# Substitutions in a helical minibinder against a pyrroline-5-carboxylate reductase domain protein

The site posed a problem of mixed chemistry: one small binder had to cover exposed hydrophobic side chains, glycine-containing loops with accessible backbone, and charges of both signs. The target was a pyrroline-5-carboxylate reductase catalytic N-terminal domain-containing protein, and the binder was a 72-residue minibinder that met it with two helices.

Target sequence: MRIGILGNGLMAESLGGQWARRGYDVMIGGRDPNRAGDLAQRIGATAGTLQEATTYGEVLLLAVPAEVAVDTLTAIDVPPGRTLIDCTNSVNQQDFSLDEPVMAESISRAVPQAHVVKAFNLAPDAVWRGAPHEFEGAPMGVPICGDDPGAMSQVAVLVKDLGCEPVVAGGLARARLLEATAAFVIGVWVAGGDVRALFPPVAAAFGAVRPGE

Starting design: MSPETKREIWESLARQAFVLSQDVERANFVLEVMGYTGEASKGEVDDAQAEYDSLRAQFEQVLADQAALEAL

Computed backbone of the complex, before any changes:
């Protein structure tokens, strides 16, 4: 599977580096060929323009800052039917609320010919950079949202190859819930809270099994 | 160290880590655009590169400080 990465920042380095180490053909696409080339050399990938990476990748990762995501997409010609992974978050730095707009919807409108999948937005680049992606003896779950079964299957494979567990979280309309979850989780983490402790196990989720049983 | 002091330090570091991760990504994008347009002077490019390097180093230090705090 060929992966085109649009951007050369922290998320491109972390996820791109992990997939390159696992034998994927990764192309880093950027506006500045020197910066894209430098990253590609560091992670064992190839480099090209944004358009070259878009054409190269069977699966595309959009790894630019949220505020320039739509502009980046309008500057390229995405072939019909490509899988485009949206890992962006538009989280306010001051109060950890969501800024406007809803990223997945804006991205989908910018490239209606692509199959957008929301994924990788619930953990920072530093988590993706490390390995293995296991905590407390279990693989980290990665929720994914999208409408195309083929695109969802491609992203699930990429999640599994990171040593993570894909969690199908619904159609693309539910991507805004993942964006809201990112903002909520960041707020809890910054406050020193344990997000993993906020939820009962699934056996107790609806009251069928009480605590201590 | 008291649990309350540890929590206060964690909150400060976690906020810094989040803000710095965003600032690094934005500073990288500024350099990307400068390389693309070619309109910035060498001094402006050097200043932007120094800002990126400083933010990147601060980010890595905050992550290291969080790891050290967890070991306590």
């Amino acid at each position: 599977m060929r992966i085109g990465i649009l951007g050369n920042g922290l998320m491109a380095e972390s996820l791109g580096g992990q997939w390159a180490r696992r034998g994927y053909d990764v192309m880093i696409g950027g506006r500045d060929p020197n910066r894209a080339g430098d990253l590609a050399q560091r992670i064992g990938a190839t480099a090209g323009t944004l358009q070259e990476a878009t054409t190269y990748g069977e699966v595309l990762l959009l790894a630019v800052p949220a505020e320039v995501a739509v502009d980046t997409l309008t500057a390229i010609d995405v072939p019909p039917g490509r899988t485009l992974i949206d890992c962006t978050n538009s989280v306010n730095q001051q109060d950890f609320s969501l800024d406007e707009p809803v990223m997945a919807e804006s991205i989908s409108r910018a490239v209606p010919q692509a199959h957008v999948v929301k994924a990788f937005n619930l953990a920072p680049d530093a988590v993706w950079r490390g390995a293995p992606h296991e905590f407390e003896g279990a693989p980290m779950g990665v929720p994914i949202c999208g409408d195309d079964p083929g695109a969802m299957s491609q992203v699930a494979v990429l999640v599994k190859d990171l040593g993570c567990e894909p969690v199908v979280a619904g159609g693309l309309a539910r991507a805004r819930l993942l964006e809201a979850t990112a903002a909520f989780v960041i707020g809890v983490w910054v406050a020193g809270g344990d997000v993993r402790a906020l939820f009962p196990p699934v056996a107790a989720a609806f009251g069928a099994v009480r605590p201590g049983e | 160290m008291s649990p309350e002091t540890k929590r206060e330090i964690w909150e400060s570091l976690a906020r810094q880590a989040f803000v710095l991760s965003q600032d690094v990504e934005r500073a990288n994008f500024v350099l990307e655009v400068m390389g693309y347009t070619g309109e910035a002077s060498k001094g402006e490019v050097d200043d932007a590169q120094a800002e990126y390097d400083s933010l990147r180093a601060q980010f890595e230090q905050v992550l290291a400080d969080q790891a050290a705090l967890e070991a306590l």

Nothing was measured in a laboratory; every structure and every outcome came from computational prediction. Each candidate was made from, and compared with, the best design up to that point, called the reference. The starting design was the first reference.

## 1. E60I

The predicted verdict on E60I was a loss. In the reference, Glu60 on binder helix 2 formed a salt bridge with target Arg129. Ile60 held no stable contact with the target, and binder Arg56 also stopped packing against target Leu10. Arg56 lay close to the like charge of Arg129, so the carboxylate may have both paired with the target and eased that repulsion. Isoleucine could do neither, and the substitution was dropped.

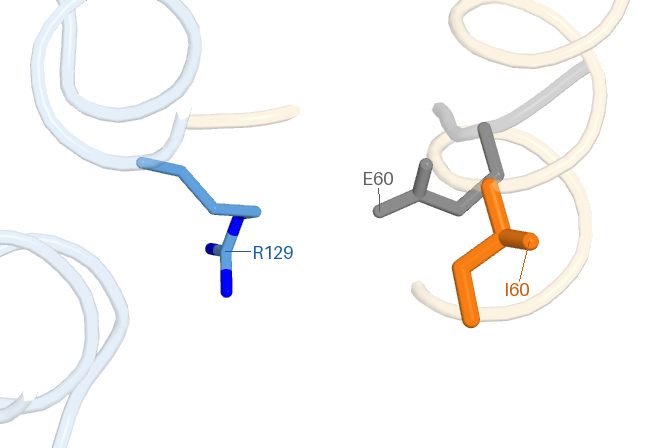
E60I is shown beside target Arg129, with the old side chain in gray, the new one in orange and the target in blue. The close-ups each come from a single predicted structure, whose polar contacts are dashed; the text goes by what most predictions agree on, which may be fewer bonds.

## 2. Y52M

Following Y52M, the binder was predicted to bind the target more weakly. Tyr52, on binder helix 2, only grazed target Arg35, and Met52 made no lasting target contact. Binder Arg56 again lost its contact with target Leu10. So marginal a direct contact explained the result poorly, although the aromatic ring may have helped to position its neighbors. The reference kept Tyr52.

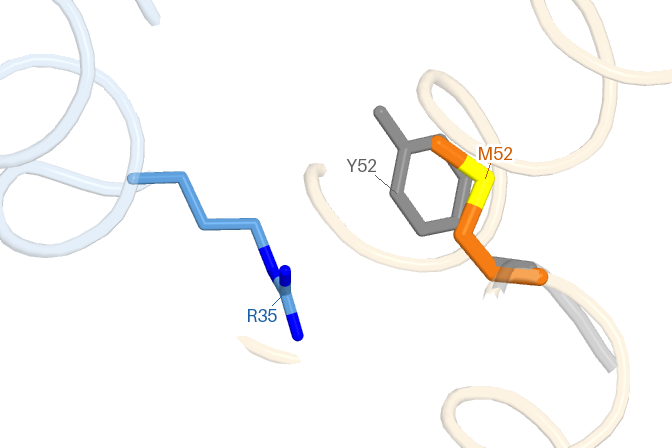
Y52M is shown beside target Arg35.

## 3. E32Y+Y36M

E32Y+Y36M was computed to be strongly unfavorable for binding. Glu32, on binder helix 1, had rested against target Gly30, Arg31 and Asp32, hydrogen bonding to the backbone of the latter two and to target Asn8. One turn further along, binder Tyr36 had lain against target Arg31.

The candidate could not be placed reliably on the target, so its new contacts were unknown. A bulky phenol plausibly fitted poorly where a carboxylate had engaged the loop backbone, but the effects of the two substitutions could not be separated. Neither was kept.

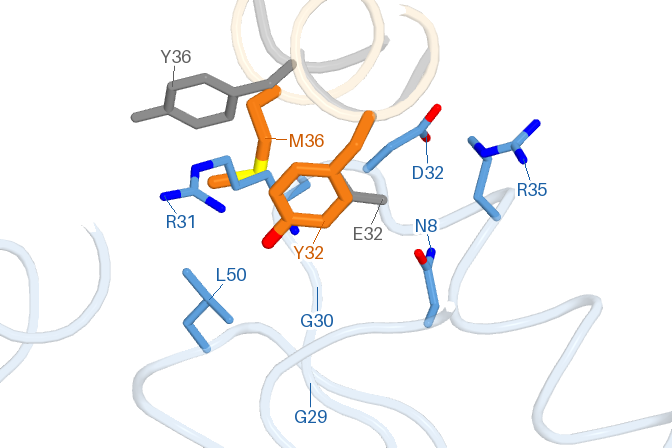
E32Y+Y36M is laid onto the reference pose, with target Asn8, Gly30, Arg31, Asp32 and Arg35 among the residues drawn.

## 4. V24Q

According to the model, V24Q likely diminished binding. Val24, on binder helix 1, sat against target Leu10, as did Gln24. Binder Ser21 gained a hydrogen bond to target Asp125, but binder Glu32 lost its contacts with the target's Asn8 and its packing against Asp32. Binder Arg56 left Leu10 and came near the like charge of target Arg42. A longer, polar side chain probably suited the leucine less well than compact valine and disturbed the surrounding fit. Val24 was retained.

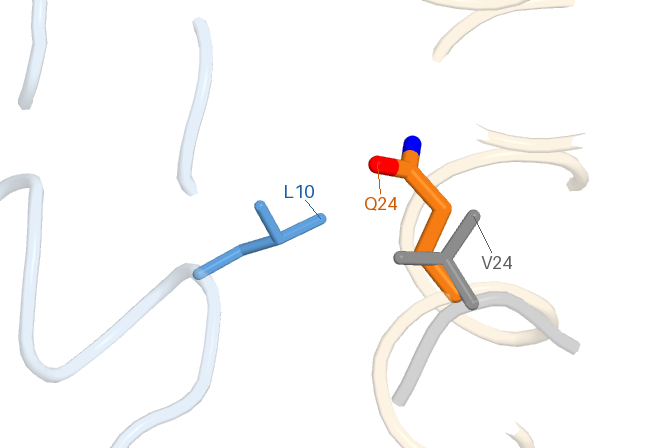
V24Q is shown beside target Leu10.

## 5. F18W

F18W was assessed, and the computed verdict was a loss. Phe18, on binder helix 1, occupied a largely hydrophobic patch formed by target Val91, Gln93, Phe96 and Ile186. Trp18 reached the same residues, but packing was lost elsewhere: binder Ala14 from target Val190, binder Arg15 from target Phe96, and binder Glu32 from target Asp32. Binder Arg56 also approached target Arg42. The larger indole may have propped the helix away from the surface. The reference was unchanged.

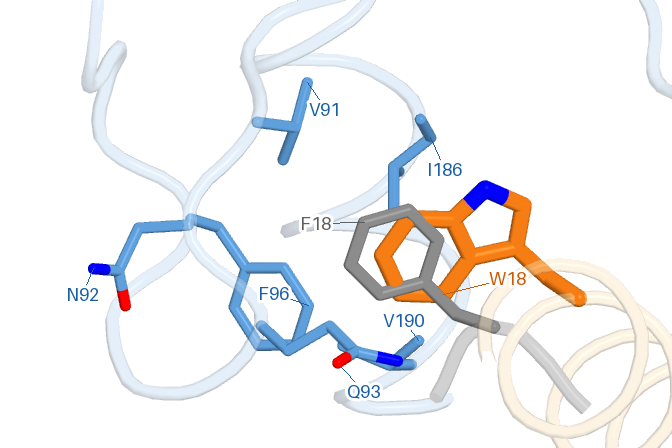
F18W is shown among target Val91, Asn92, Gln93, Phe96, Ile186 and Val190.

## 6. E25L

Following E25L, the binder was expected to bind far more weakly. Glu25, on binder helix 1, had lain against target Gly9 and Leu10 and hydrogen bonded to the backbone of Leu10 and Met11. No dependable bound arrangement emerged for the candidate.

These target residues lay at the start of a helix, where unpaired backbone NH groups typically attract an anion. Leucine could not accept their hydrogen bonds, which probably accounted for the large loss. It was not carried forward.

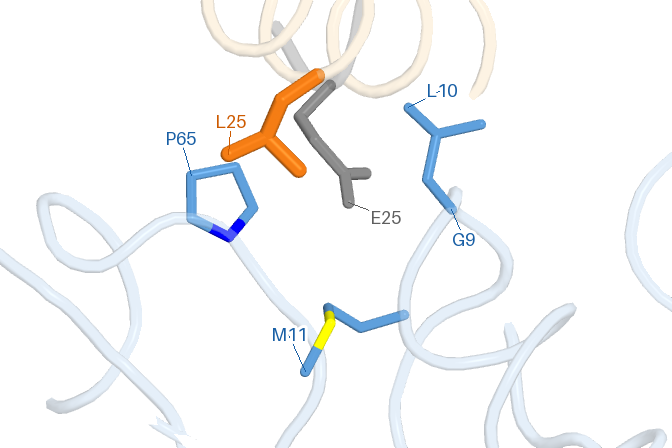
E25L is shown with target Gly9, Leu10, Met11 and Pro65.

## 7. N28D+Q49E

N28D+Q49E was predicted to be unfavorable for binding. Asn28, on binder helix 1, had hydrogen bonded to target Asn8 and Arg35, and Gln49, on helix 2, to the same arginine. Asp28 formed a salt bridge with Arg35 but no longer bonded to Asn8, while Glu49 had no persistent partner. Binder Glu25 also lost its packing against target Gly9, and binder Glu32 lost its bond to Asn8 and its packing against target Asp32.

Extra negative charge near two existing carboxylates may have unsettled the network by more than the salt bridge repaid. Neither substitution was tested alone, and both were dropped.

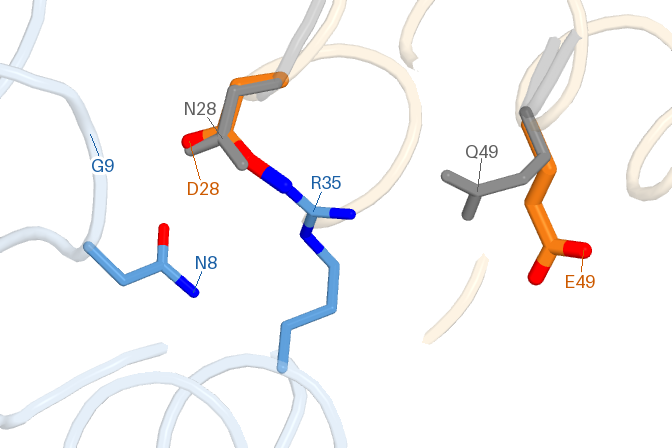
N28D+Q49E is shown with target Asn8, Gly9 and Arg35.

## 8. F29S

The model indicated that F29S likely weakened binding. The ring of Phe29, on binder helix 1, had covered target Arg31, Pro65 and Val68, whereas Ser29 only brushed Pro65 and Val68. In addition, binder Ala14 lost contact with target Val190, and binder Arg56 moved near target Arg42. Small, polar serine presumably left exposed the nonpolar surface that the ring had buried. Phe29 stayed.

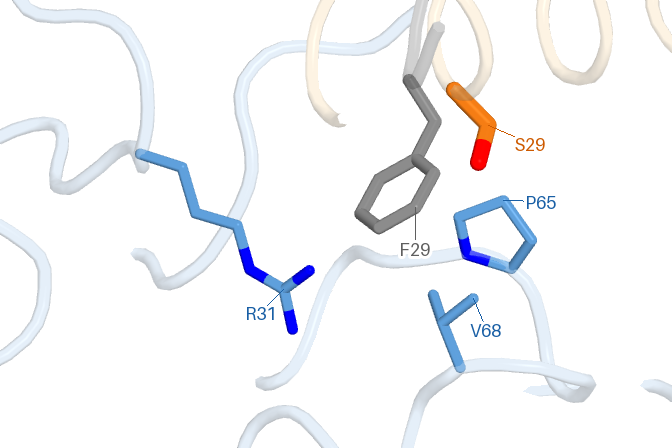
F29S is shown with target Arg31, Pro65 and Val68.

## 9. E25D

The predicted verdict on E25D was a gain. Binder Asp25 still lay against target Leu10 and hydrogen bonded to its backbone, although it lacked the contacts that Glu25 had made with target Gly9 and Met11. The contacts alone therefore did not explain the improvement.

Read together with E25L, the result suggested that the start of this target helix favored a carboxylate, and that the shorter side chain may have delivered it with less strain or less loss of flexibility. This candidate became the reference.

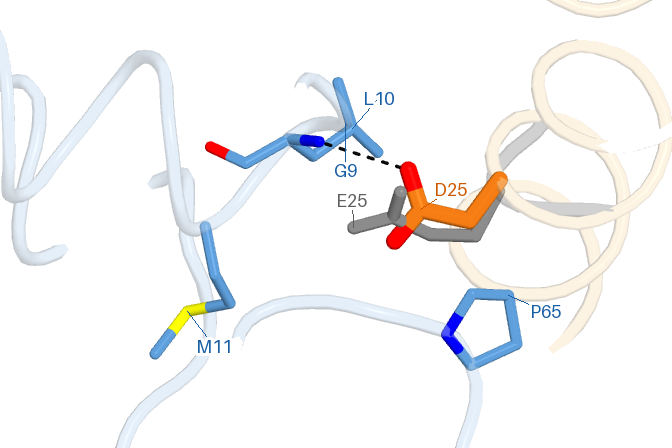
E25D is shown with target Gly9, Leu10, Met11 and Pro65.

## 10. R7Q

Following R7Q, the binder was predicted to bind about as strongly as before. Arg7, near the start of binder helix 1, hydrogen bonded to the backbone of target Gly192, and Gln7 did the same. Binder Arg15 lost its packing against target Phe96 without evident cost. Both side chains could donate a hydrogen bond, so the positive charge seemed dispensable here. The reference kept Arg7.

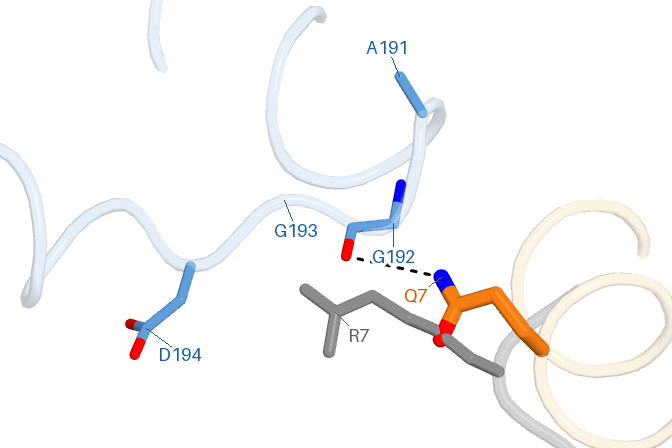
R7Q is shown with target Ala191, Gly192, Gly193 and Asp194.

## 11. E11G

E11G was computed to be favorable for binding. In the reference, Glu11 on binder helix 1 rested against target Gly192. Gly11 made only glancing contact with target Trp189, Val190 and Gly192, but binder Ala14, one turn away, gained packing against Trp189.

Glycine usually destabilizes a helix. Here, however, removing a charged side chain may have let the binder settle closer to the hydrophobic end of a target helix. E11G joined E25D in the reference.

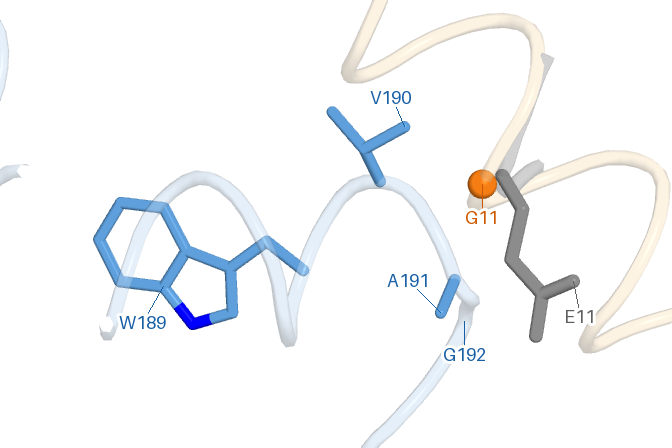
E11G is shown with target Trp189, Val190, Ala191 and Gly192.

## 12. E32A

By the model's account, E32A likely diminished binding. In the current reference, binder Glu32 lay against target Gly30, Arg31 and Asp32 and hydrogen bonded to the Arg31 backbone. Ala32 only skimmed target Arg31, Asp32 and Arg35, and binder Arg56 came away from target Leu10.

Alanine was probably too short to fill the space beside this loop, and its side chain offered no hydrogen bond acceptor. A preference for the glutamate's shape and charge was also consistent with E32Y+Y36M. Glu32 was retained.

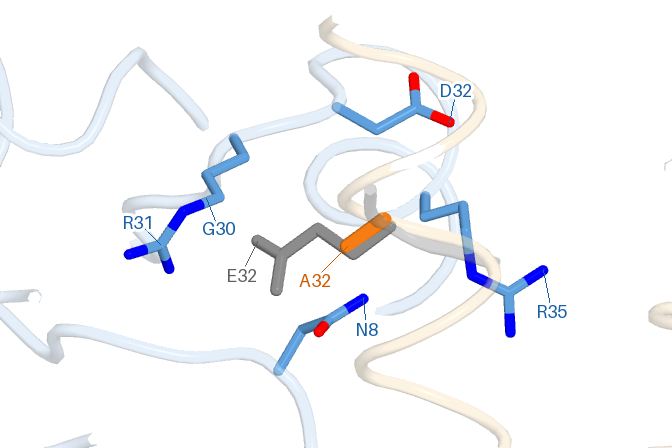
E32A is shown with target Asn8, Gly30, Arg31, Asp32 and Arg35.

## 13. E32A+E60A

E32A+E60A was assessed, and the computed verdict was a large loss. Binder Ala32 again made only faint contact with target Arg31, Asp32 and Arg35, while Ala60 gave up the salt bridge to target Arg129 and found no replacement. Binder Arg56 no longer touched target Leu10 or lay near Arg129.

Because E32A alone had cost less against the same reference, the further drop pointed to E60A. This agreed with E60I and suggested that the salt bridge helped to hold helix 2 against the target. Neither substitution was kept.

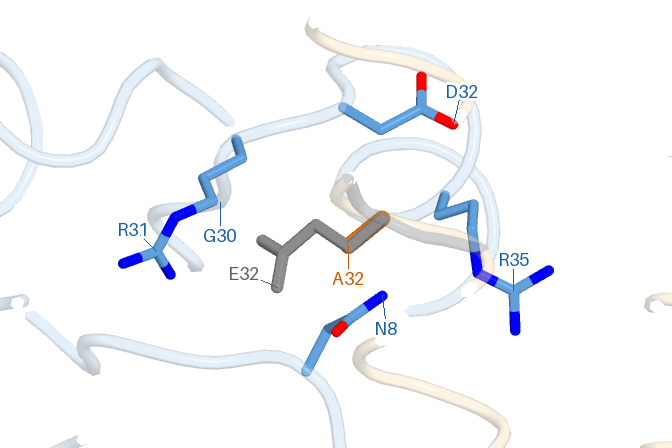
The E32A substitution of this candidate is shown with target Asn8, Gly30, Arg31, Asp32 and Arg35.

## 14. W10R+F59Y

Following W10R+F59Y, the binder was predicted to bind the target more strongly. On binder helix 1, Trp10 had only grazed target Trp189, and Arg10 remained similarly peripheral beside Trp189 and Gly192. On helix 2, Tyr59 preserved the packing of Phe59 against target Leu10, and it also reached target Asp125 and hydrogen bonded to it.

Adding a hydroxyl while keeping the ring was a plausible source of the gain, but no candidate isolated either substitution, so the credit belonged to the pair. Both entered the reference.

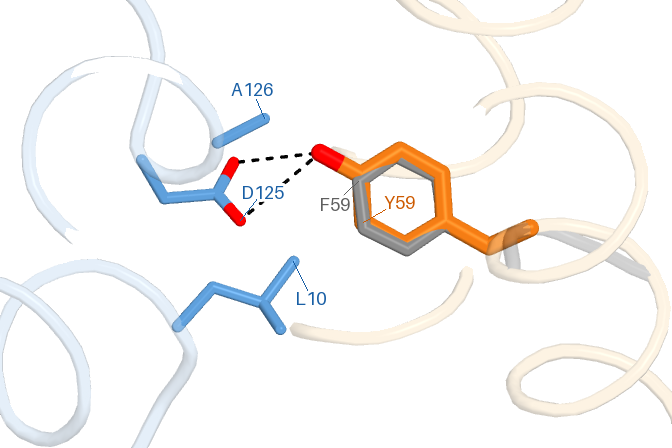
The F59Y substitution of this candidate is shown with target Leu10, Asp125 and Ala126.

## 15. A14M

The model suggested that A14M likely had little or no effect on binding. Met14, on binder helix 1, lay against target Trp189 and Val190, just as Ala14 had. Further along the helix, binder Val19 lost its packing against target Gln93, and binder Gln22 lost its hydrogen bonds to Gln93 and the target Val91 backbone. The larger side chain may have offset those losses, though the contacts did not establish this. The reference kept Ala14.

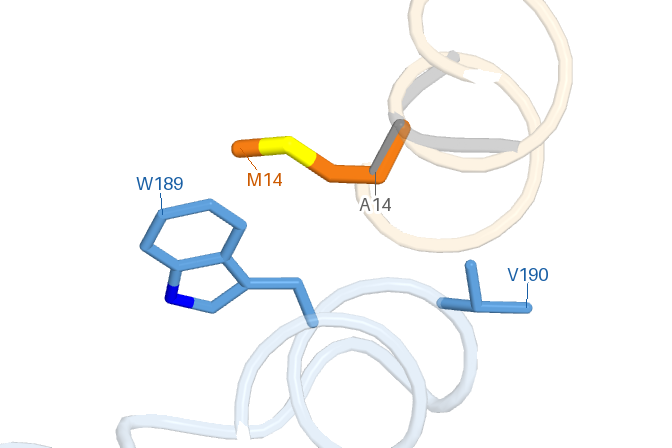
A14M is shown with target Trp189 and Val190.

## The best design and the preferences of the site

The best design carried W10R+E11G+E25D+F59Y. It was predicted to bind far better than the starting design, and its interface was modelled with confidence.

Final design: MSPETKREIRGSLARQAFVLSQDVDRANFVLEVMGYTGEASKGEVDDAQAEYDSLRAQYEQVLADQAALEAL

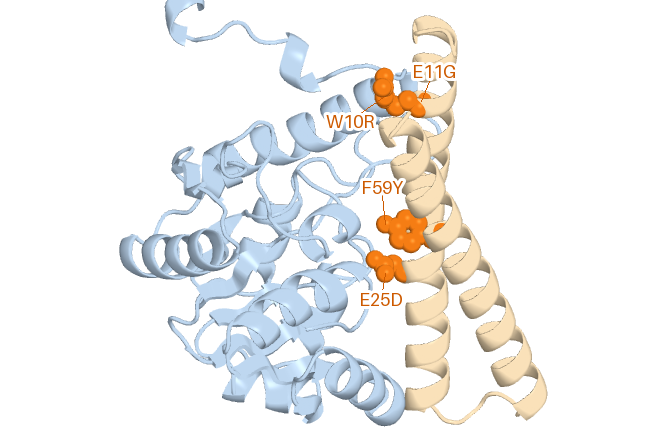
The whole final complex is shown with the target in pale blue, the binder in pale orange and the side chains that differ from the start as orange spheres.

The predictions favored acidic side chains at three binder positions: Asp25 at the backbone of target Leu10, Glu32 against the target loop from Gly30 to Asp32, and Glu60 opposite target Arg129. Placement appeared to matter more than overall charge, since aspartate outperformed glutamate at position 25, and the binder's neutral Asn28 and Gln49 were preferred to a pair of acids beside target Arg35.

For nonpolar packing, they favored binder Phe18 in the patch around target Phe96 and Ile186, Val24 against target Leu10, and Phe29 over target Arg31 and Val68. They also favored glycine at binder position 11 and, together with Arg10, a tyrosine at position 59 spanning target Leu10 and Asp125. Binder positions 7 and 14 each tolerated the one alternative tried.

The changes to avoid, on these predictions, were removing any of the three carboxylates, enlarging the ring at position 18, placing polar side chains such as glutamine at 24 or serine at 29, and exchanging Tyr52 for methionine.